User: A tyrosine wedged against my minibinder marks the site on its target, a BspA family leucine-rich repeat surface protein from Campylobacter magnus.

Target: SKVRDMIGMFHSCYYFNQPLDNWDVSSVEFMSFMFDTALSFNADISGWNVGRFTSVRSMFCCAKSFKQDISGWKLADERKKELHKGRNRYKYYDRNE

Starting binder: QFPDVSRATPLASAPAPDDGRRRVLRDGDEGYLVYRSPTRTRILAFPADDRDMLRLARAIVAQ

Modelled complex:
């Protein structure tokens, strides 16, 4: 089927910082963890047509470089809270082997 | 400081990029989403009572 699920798509992609502004995400239902620990990611996704009830929990968890303004997304208020809820409750650990 | 997850209960496991593996683990009040490759280990620790987070972590591993 068409892509409706982008859960964790760029999880732990340390160097990923490619433009994504031409992606059509209007049918995507799940973006949870999409950029979790994407340490370099700061592409402009402010223009994405994100659904009102798209799951966005921890989408930018530990995405330390991300500074884009996504306040224009049409997310319902309870979904917006998911972006920020739990961020202080999570701990990230990273070790070379 | 780095968590010891060797006794944690495995909930899900799957191959991951760079010859790595993702796992979801639980140990008491803590849940873990673990990525391990030959060169790196990364752990995201979250409260086990965050059932939505646990469900999403399992979904990430199941992809």
């Amino acid at each position: 089927s068409k892509v409706r699920d982008m859960i964790g798509m760029f999880h732990s992609c340390y160097y990923f910082n490619q433009p994504l502004d031409n992606w059509d995400v209007s049918s995507v239902e799940f973006m949870s963890f999409m950029f979790d620990t994407a340490l370099s990611f700061n592409a402009d996704i402010s223009g994405w047509n994100v659904g009102r009830f798209t799951s966005v929990r921890s989408m930018f968890c530990c995405a330390k470089s991300f500074k884009q303004d996504i306040s224009g997304w049409k997310l319902a208020d309870e979904r917006k809270k998911e972006l920020h809820k739990g961020r202080n409750r999570y701990k990230y650990y990273d070790r070379n082997e | 400081q780095f968590p010891d997850v060797s006794r944690a209960t495995p909930l899900a496991s799957a191959p991951a990029p760079d010859d790595g593996r993702r796992r979801v683990l639980r140990d008491g009040d803590e849940g873990y989403l673990v990525y391990r490759s030959p060169t790196r280990t990364r752990i995201l620790a979250f409260p086990a009572d965050d059932r939505d987070m646990l469900r999403l972590a399992r979904a990430i591993v199941a992809q």

What holds them together?

Advisor: Every structure and binding outcome here comes from computational prediction rather than measurement. That tyrosine, target Y93, lies in a strand that pairs with the binder's fourth strand. The binder's helix rests on target I7, F33 and Y90. Each design mutates the template, the best binder so far.

User: What about L to E at position 56 with I to V at position 60?

Advisor: In the helix, L56 grazes target I7 and S32, and I60 rests on I7. This design is predicted to bind better and becomes the template. E56 hydrogen-bonds to target S32 and S55, and both new residues contact target F30. The serines may favor a polar partner, though neither mutation is isolated.

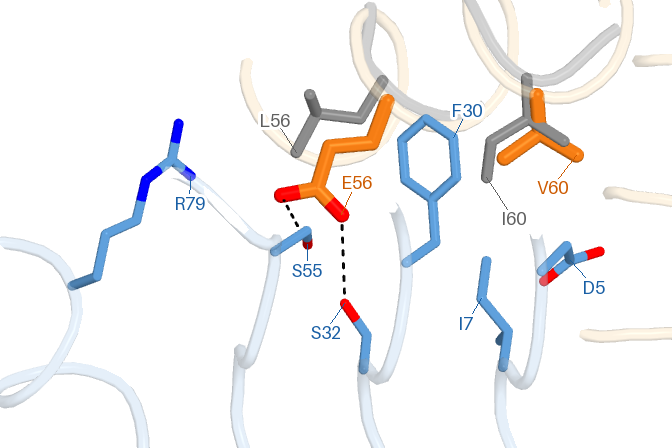
L to E at position 56 and I to V at position 60 near target F30, S32 and S55, with the old binder overlaid on the new pose (old side chains gray, new orange, target blue). These views use one predicted model apiece and draw its polar contacts as dashes; the text goes by what most predictions agree on, which may be fewer bonds.

User: R to M at position 42?

Advisor: R42, on the fourth strand, lies against target Y92 and D94. The mutant is predicted to bind more weakly, so arginine stays. No reliable pose emerges to explain why.

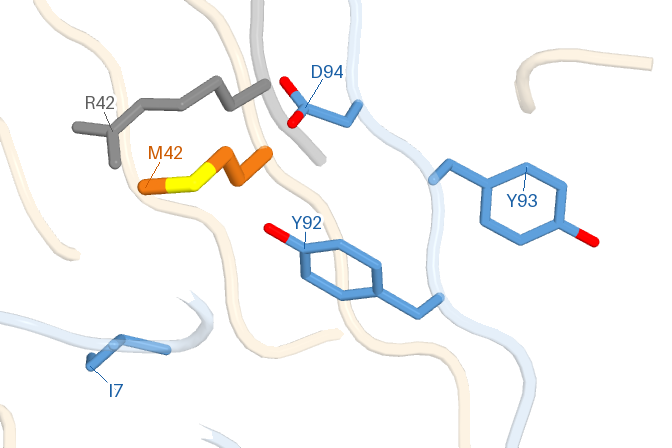
R to M at position 42, near target Y92 and D94.

User: E to P at position 30 with R to G at position 40?

Advisor: E30, on the third strand, has no lasting target contact; R40, on the fourth, forms a salt bridge with target D94. Predicted binding is far worse, and the binder's placement is uncertain. Proline and glycine can both destabilize strands, and glycine cannot make that bridge, so either could be responsible.

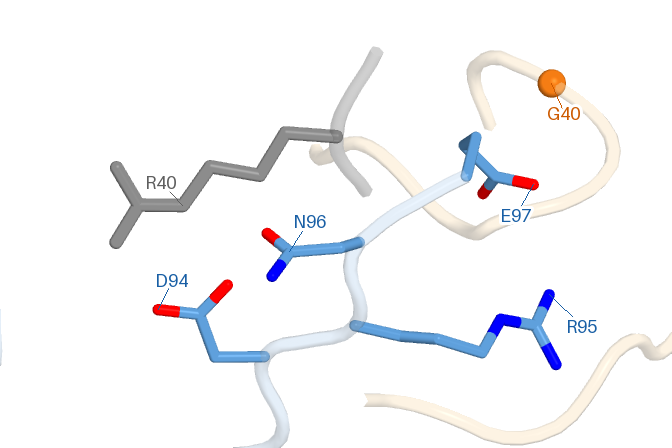
R to G at position 40, overlaid on the template's pose near target D94.

User: I to V at position 43 with E to Q at position 56?

Advisor: I43 meets target Y93 through backbone pairing and packing, while E56 touches target F30, S32 and S55. The design is predicted to bind about as well, leaving the template unchanged. V43 keeps its contacts; Q56 keeps only F30, suggesting the serine hydrogen bonds are dispensable, although a new salt bridge from binder D52 to target R79 may compensate.

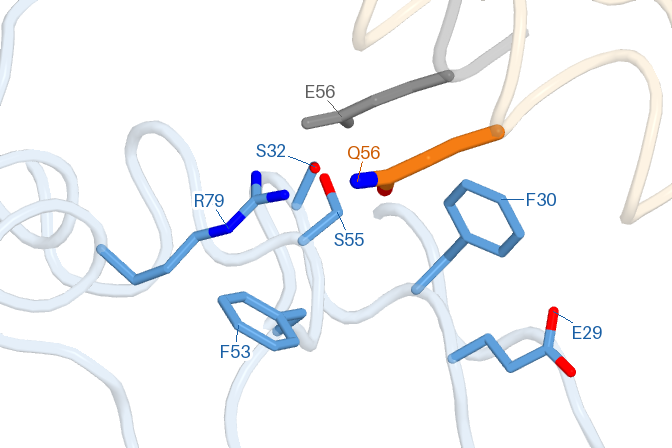
E to Q at position 56, near target F30, S32 and S55.

User: L to E at position 33?

Advisor: Binder L33, on the third strand, only brushes target I7. With glutamate, the design is predicted to bind worse. It has no dependable pose, but a charge may be unwelcome beside that nonpolar residue.

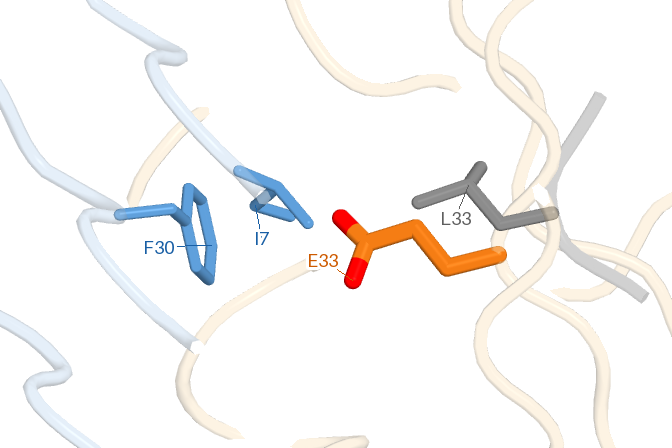
L to E at position 33, near target I7 and F30.

User: P to R at position 3 with A to T at position 45?

Advisor: P3, in the N-terminal loop, rests on target Y93; A45 pairs its backbone with target K91. Weaker binding is predicted. The modelled arrangement is too uncertain to blame either mutation.

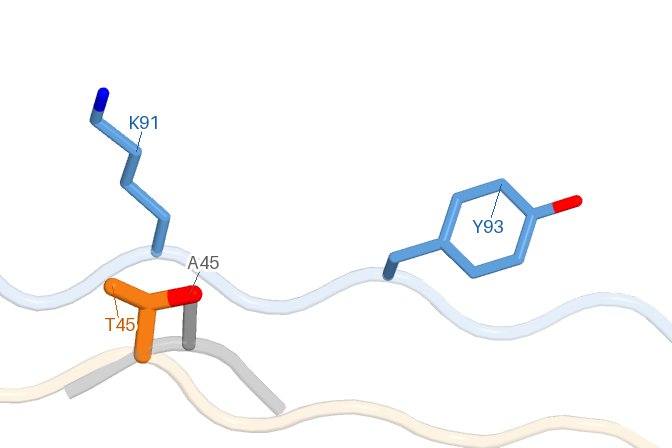
A to T at position 45, near target K91 and Y93.

User: Y to F at position 35?

Advisor: Y35, on the third strand, touches and hydrogen-bonds to target D5. Predicted binding is essentially unchanged, and tyrosine stays. F35 contacts target D5 and I7, so the hydroxyl seems to add little.

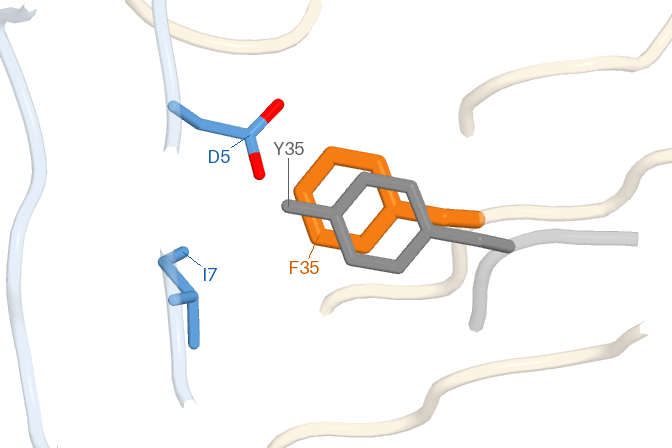
Y to F at position 35, near target D5 and I7.

User: Q to L at position 63?

Advisor: Q63, the binder's last residue, leans on target R4. The mutant is predicted to bind far more tightly and becomes the template. L63 keeps R4 and adds target F30, while binder M53 gains target R57. Leucine probably helps by covering the F30 ring with nonpolar surface.

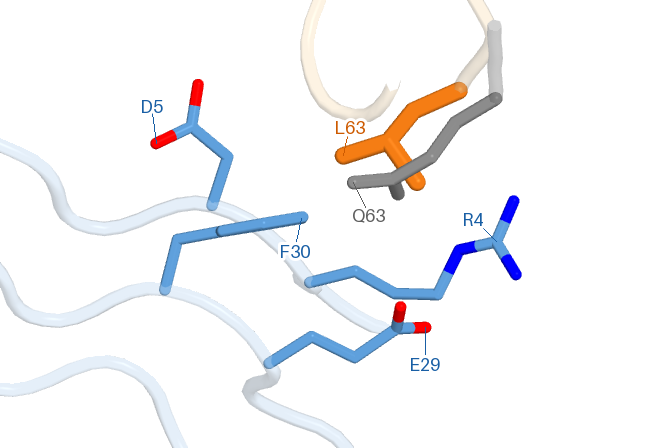
Q to L at position 63, near target R4 and F30.

User: V to L at position 60?

Advisor: V60 sits against target F30. This design is predicted to bind far worse. L60 also reaches target D5, while binder Y35 loses its contacts there. The longer side chain may crowd its neighbors.

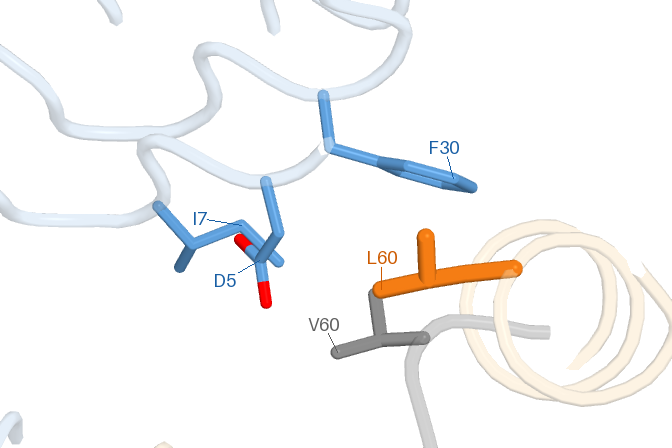
V to L at position 60, near target D5, I7 and F30.

User: F to Y at position 2 with R to Y at position 36?

Advisor: Loop residue F2 covers target Y93, D94 and R95; R36, on the third strand, skims target E97. The prediction is for similar binding, so neither mutation is kept. Y2 retains Y93 and R95, and Y36 finds no steady partner. Either ring seems to serve at position 2.

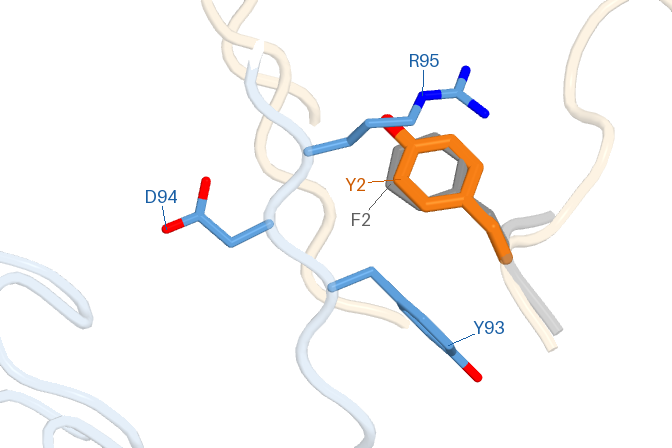
F to Y at position 2, near target Y93, D94 and R95.

User: L to F at position 44?

Advisor: L44, on the fourth strand, contacts target F33 and Y92. Far tighter binding is predicted, making this the template. F44 keeps both and extends to target I7 and G8. The larger ring likely fills space that leucine leaves empty.

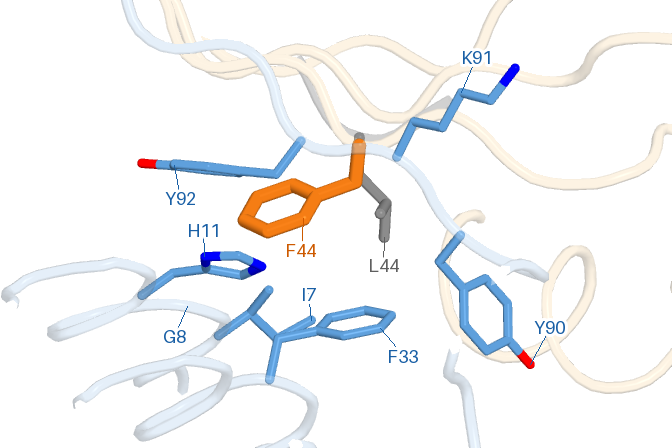
L to F at position 44, near target I7, G8, F33 and Y92.

User: F to M at position 46?

Advisor: F46, further along that strand, lies against target Y90. The mutant is predicted to bind far more weakly. M46 still touches Y90, but binder F44 loses target I7 and G8. Ring-to-ring packing may hold the strand in position.

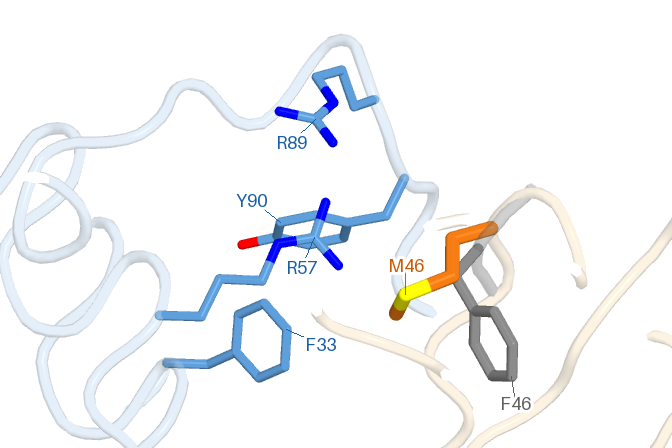
F to M at position 46, near target Y90.

User: F to M at position 44?

Advisor: F44 spans target I7, G8, F33 and Y92. With methionine, predicted binding is far worse. Like leucine, it reaches only F33 and Y92, suggesting that shape matters beyond being nonpolar.

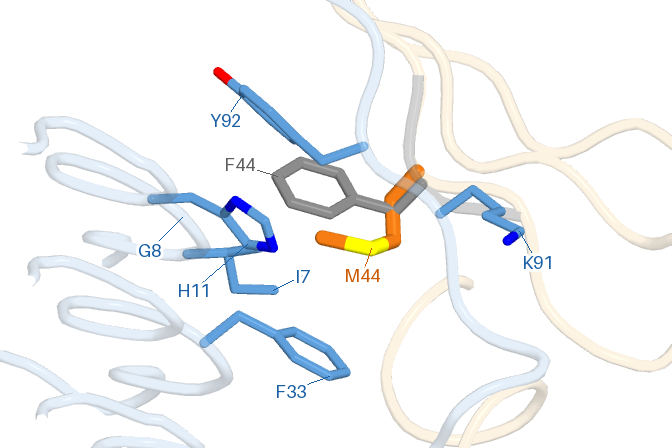
F to M at position 44, near target I7, G8 and F33.

User: F to L at position 44 with M to Q at position 53?

Advisor: F44 has those same partners, and helix residue M53 touches target F33, R57 and Y90. This design is predicted to bind much more weakly. L44 retains only F33, and Q53 only Y90. Losing the ring could alone account for this, so glutamine's share is unclear.

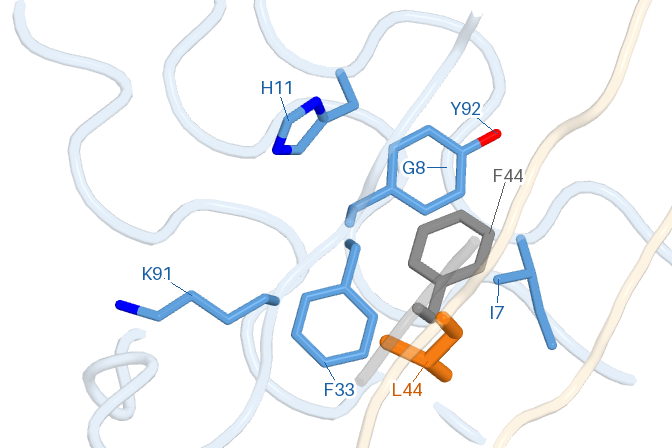
F to L at position 44, near target I7, F33 and Y92.

User: S to Y at position 37 with D to Q at position 50?

Advisor: S37, on the third strand, grazes target E97. Loop residue D50 forms a salt bridge with target R89 and a hydrogen bond with target Y90. Much worse binding is predicted. Q50 touches R89 but makes neither bond, and Y37 has no lasting contact. The lost charge is a plausible cause, though Y37 could contribute.

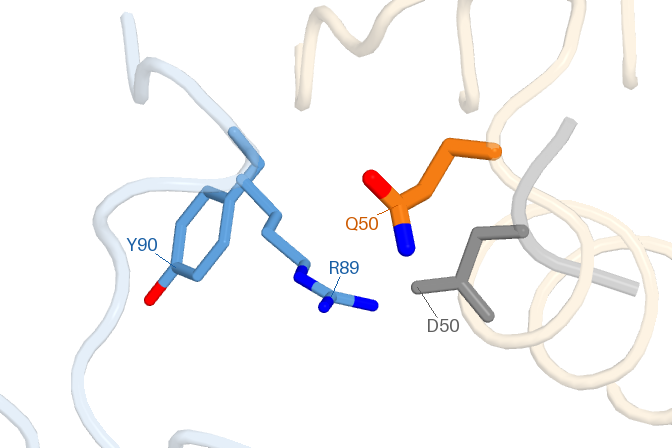
D to Q at position 50, near target R89 and Y90.

User: Q to R at position 1 with M to R at position 53?

Advisor: Terminal Q1 brushes target Y93, and M53 nestles among target F33, R57 and Y90. The design is predicted to bind far worse, with no trustworthy pose. Arginine beside target R57 may be repelled, but the mutations are not separated.

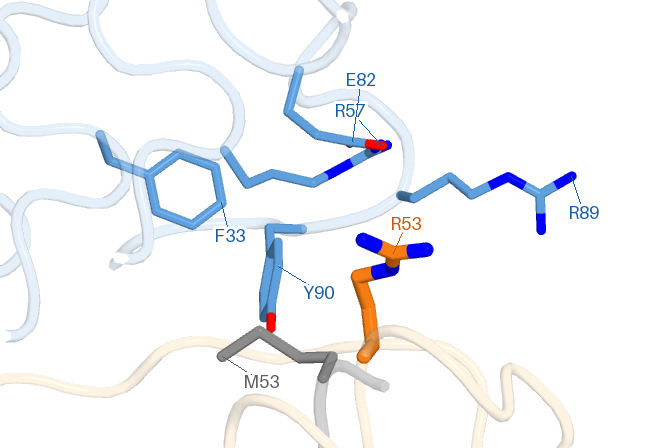
M to R at position 53, near target F33, R57 and Y90.

User: Which design comes out best?

Advisor: The best is: QFPDVSRATPLASAPAPDDGRRRVLRDGDEGYLVYRSPTRTRIFAFPADDRDMLREARAVVAL

It carries L to E at position 56, I to V at position 60, Q to L at position 63 and L to F at position 44. It is predicted to bind far better than the start, with a confidently modelled interface.

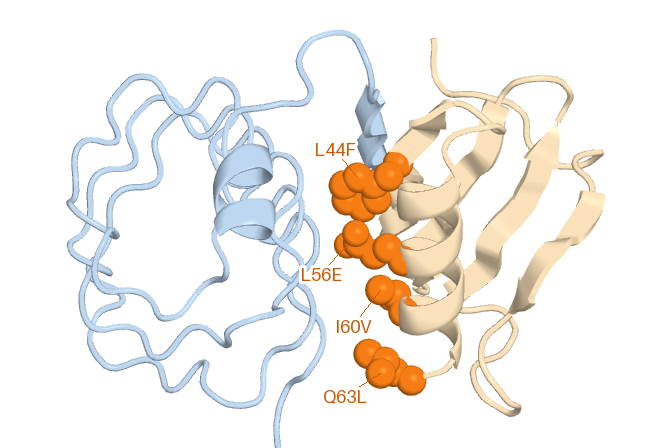
The final complex, with target pale blue, binder pale orange and mutated side chains as orange spheres.

User: What does this target want from a binder?

Advisor: The predictions favor a strand paired with target K91, Y93 and R95, carrying phenylalanine at position 44 to span target I7, G8, F33 and Y92, and at position 46 to meet target Y90. Against target F30, they favor leucine at position 63 and compact valine at position 60. Paired mutations suggest, less firmly, keeping binder M53 for packing and R40 and D50 for salt bridges.

Binder positions 2, 35, 43 and 56 appear to tolerate similar side chains. The predictions disfavor losing the ring at 44 or 46, leucine at 60, glutamate at 33, methionine at 42 and, more tentatively, arginine at 53 or adding proline or glycine to the strands.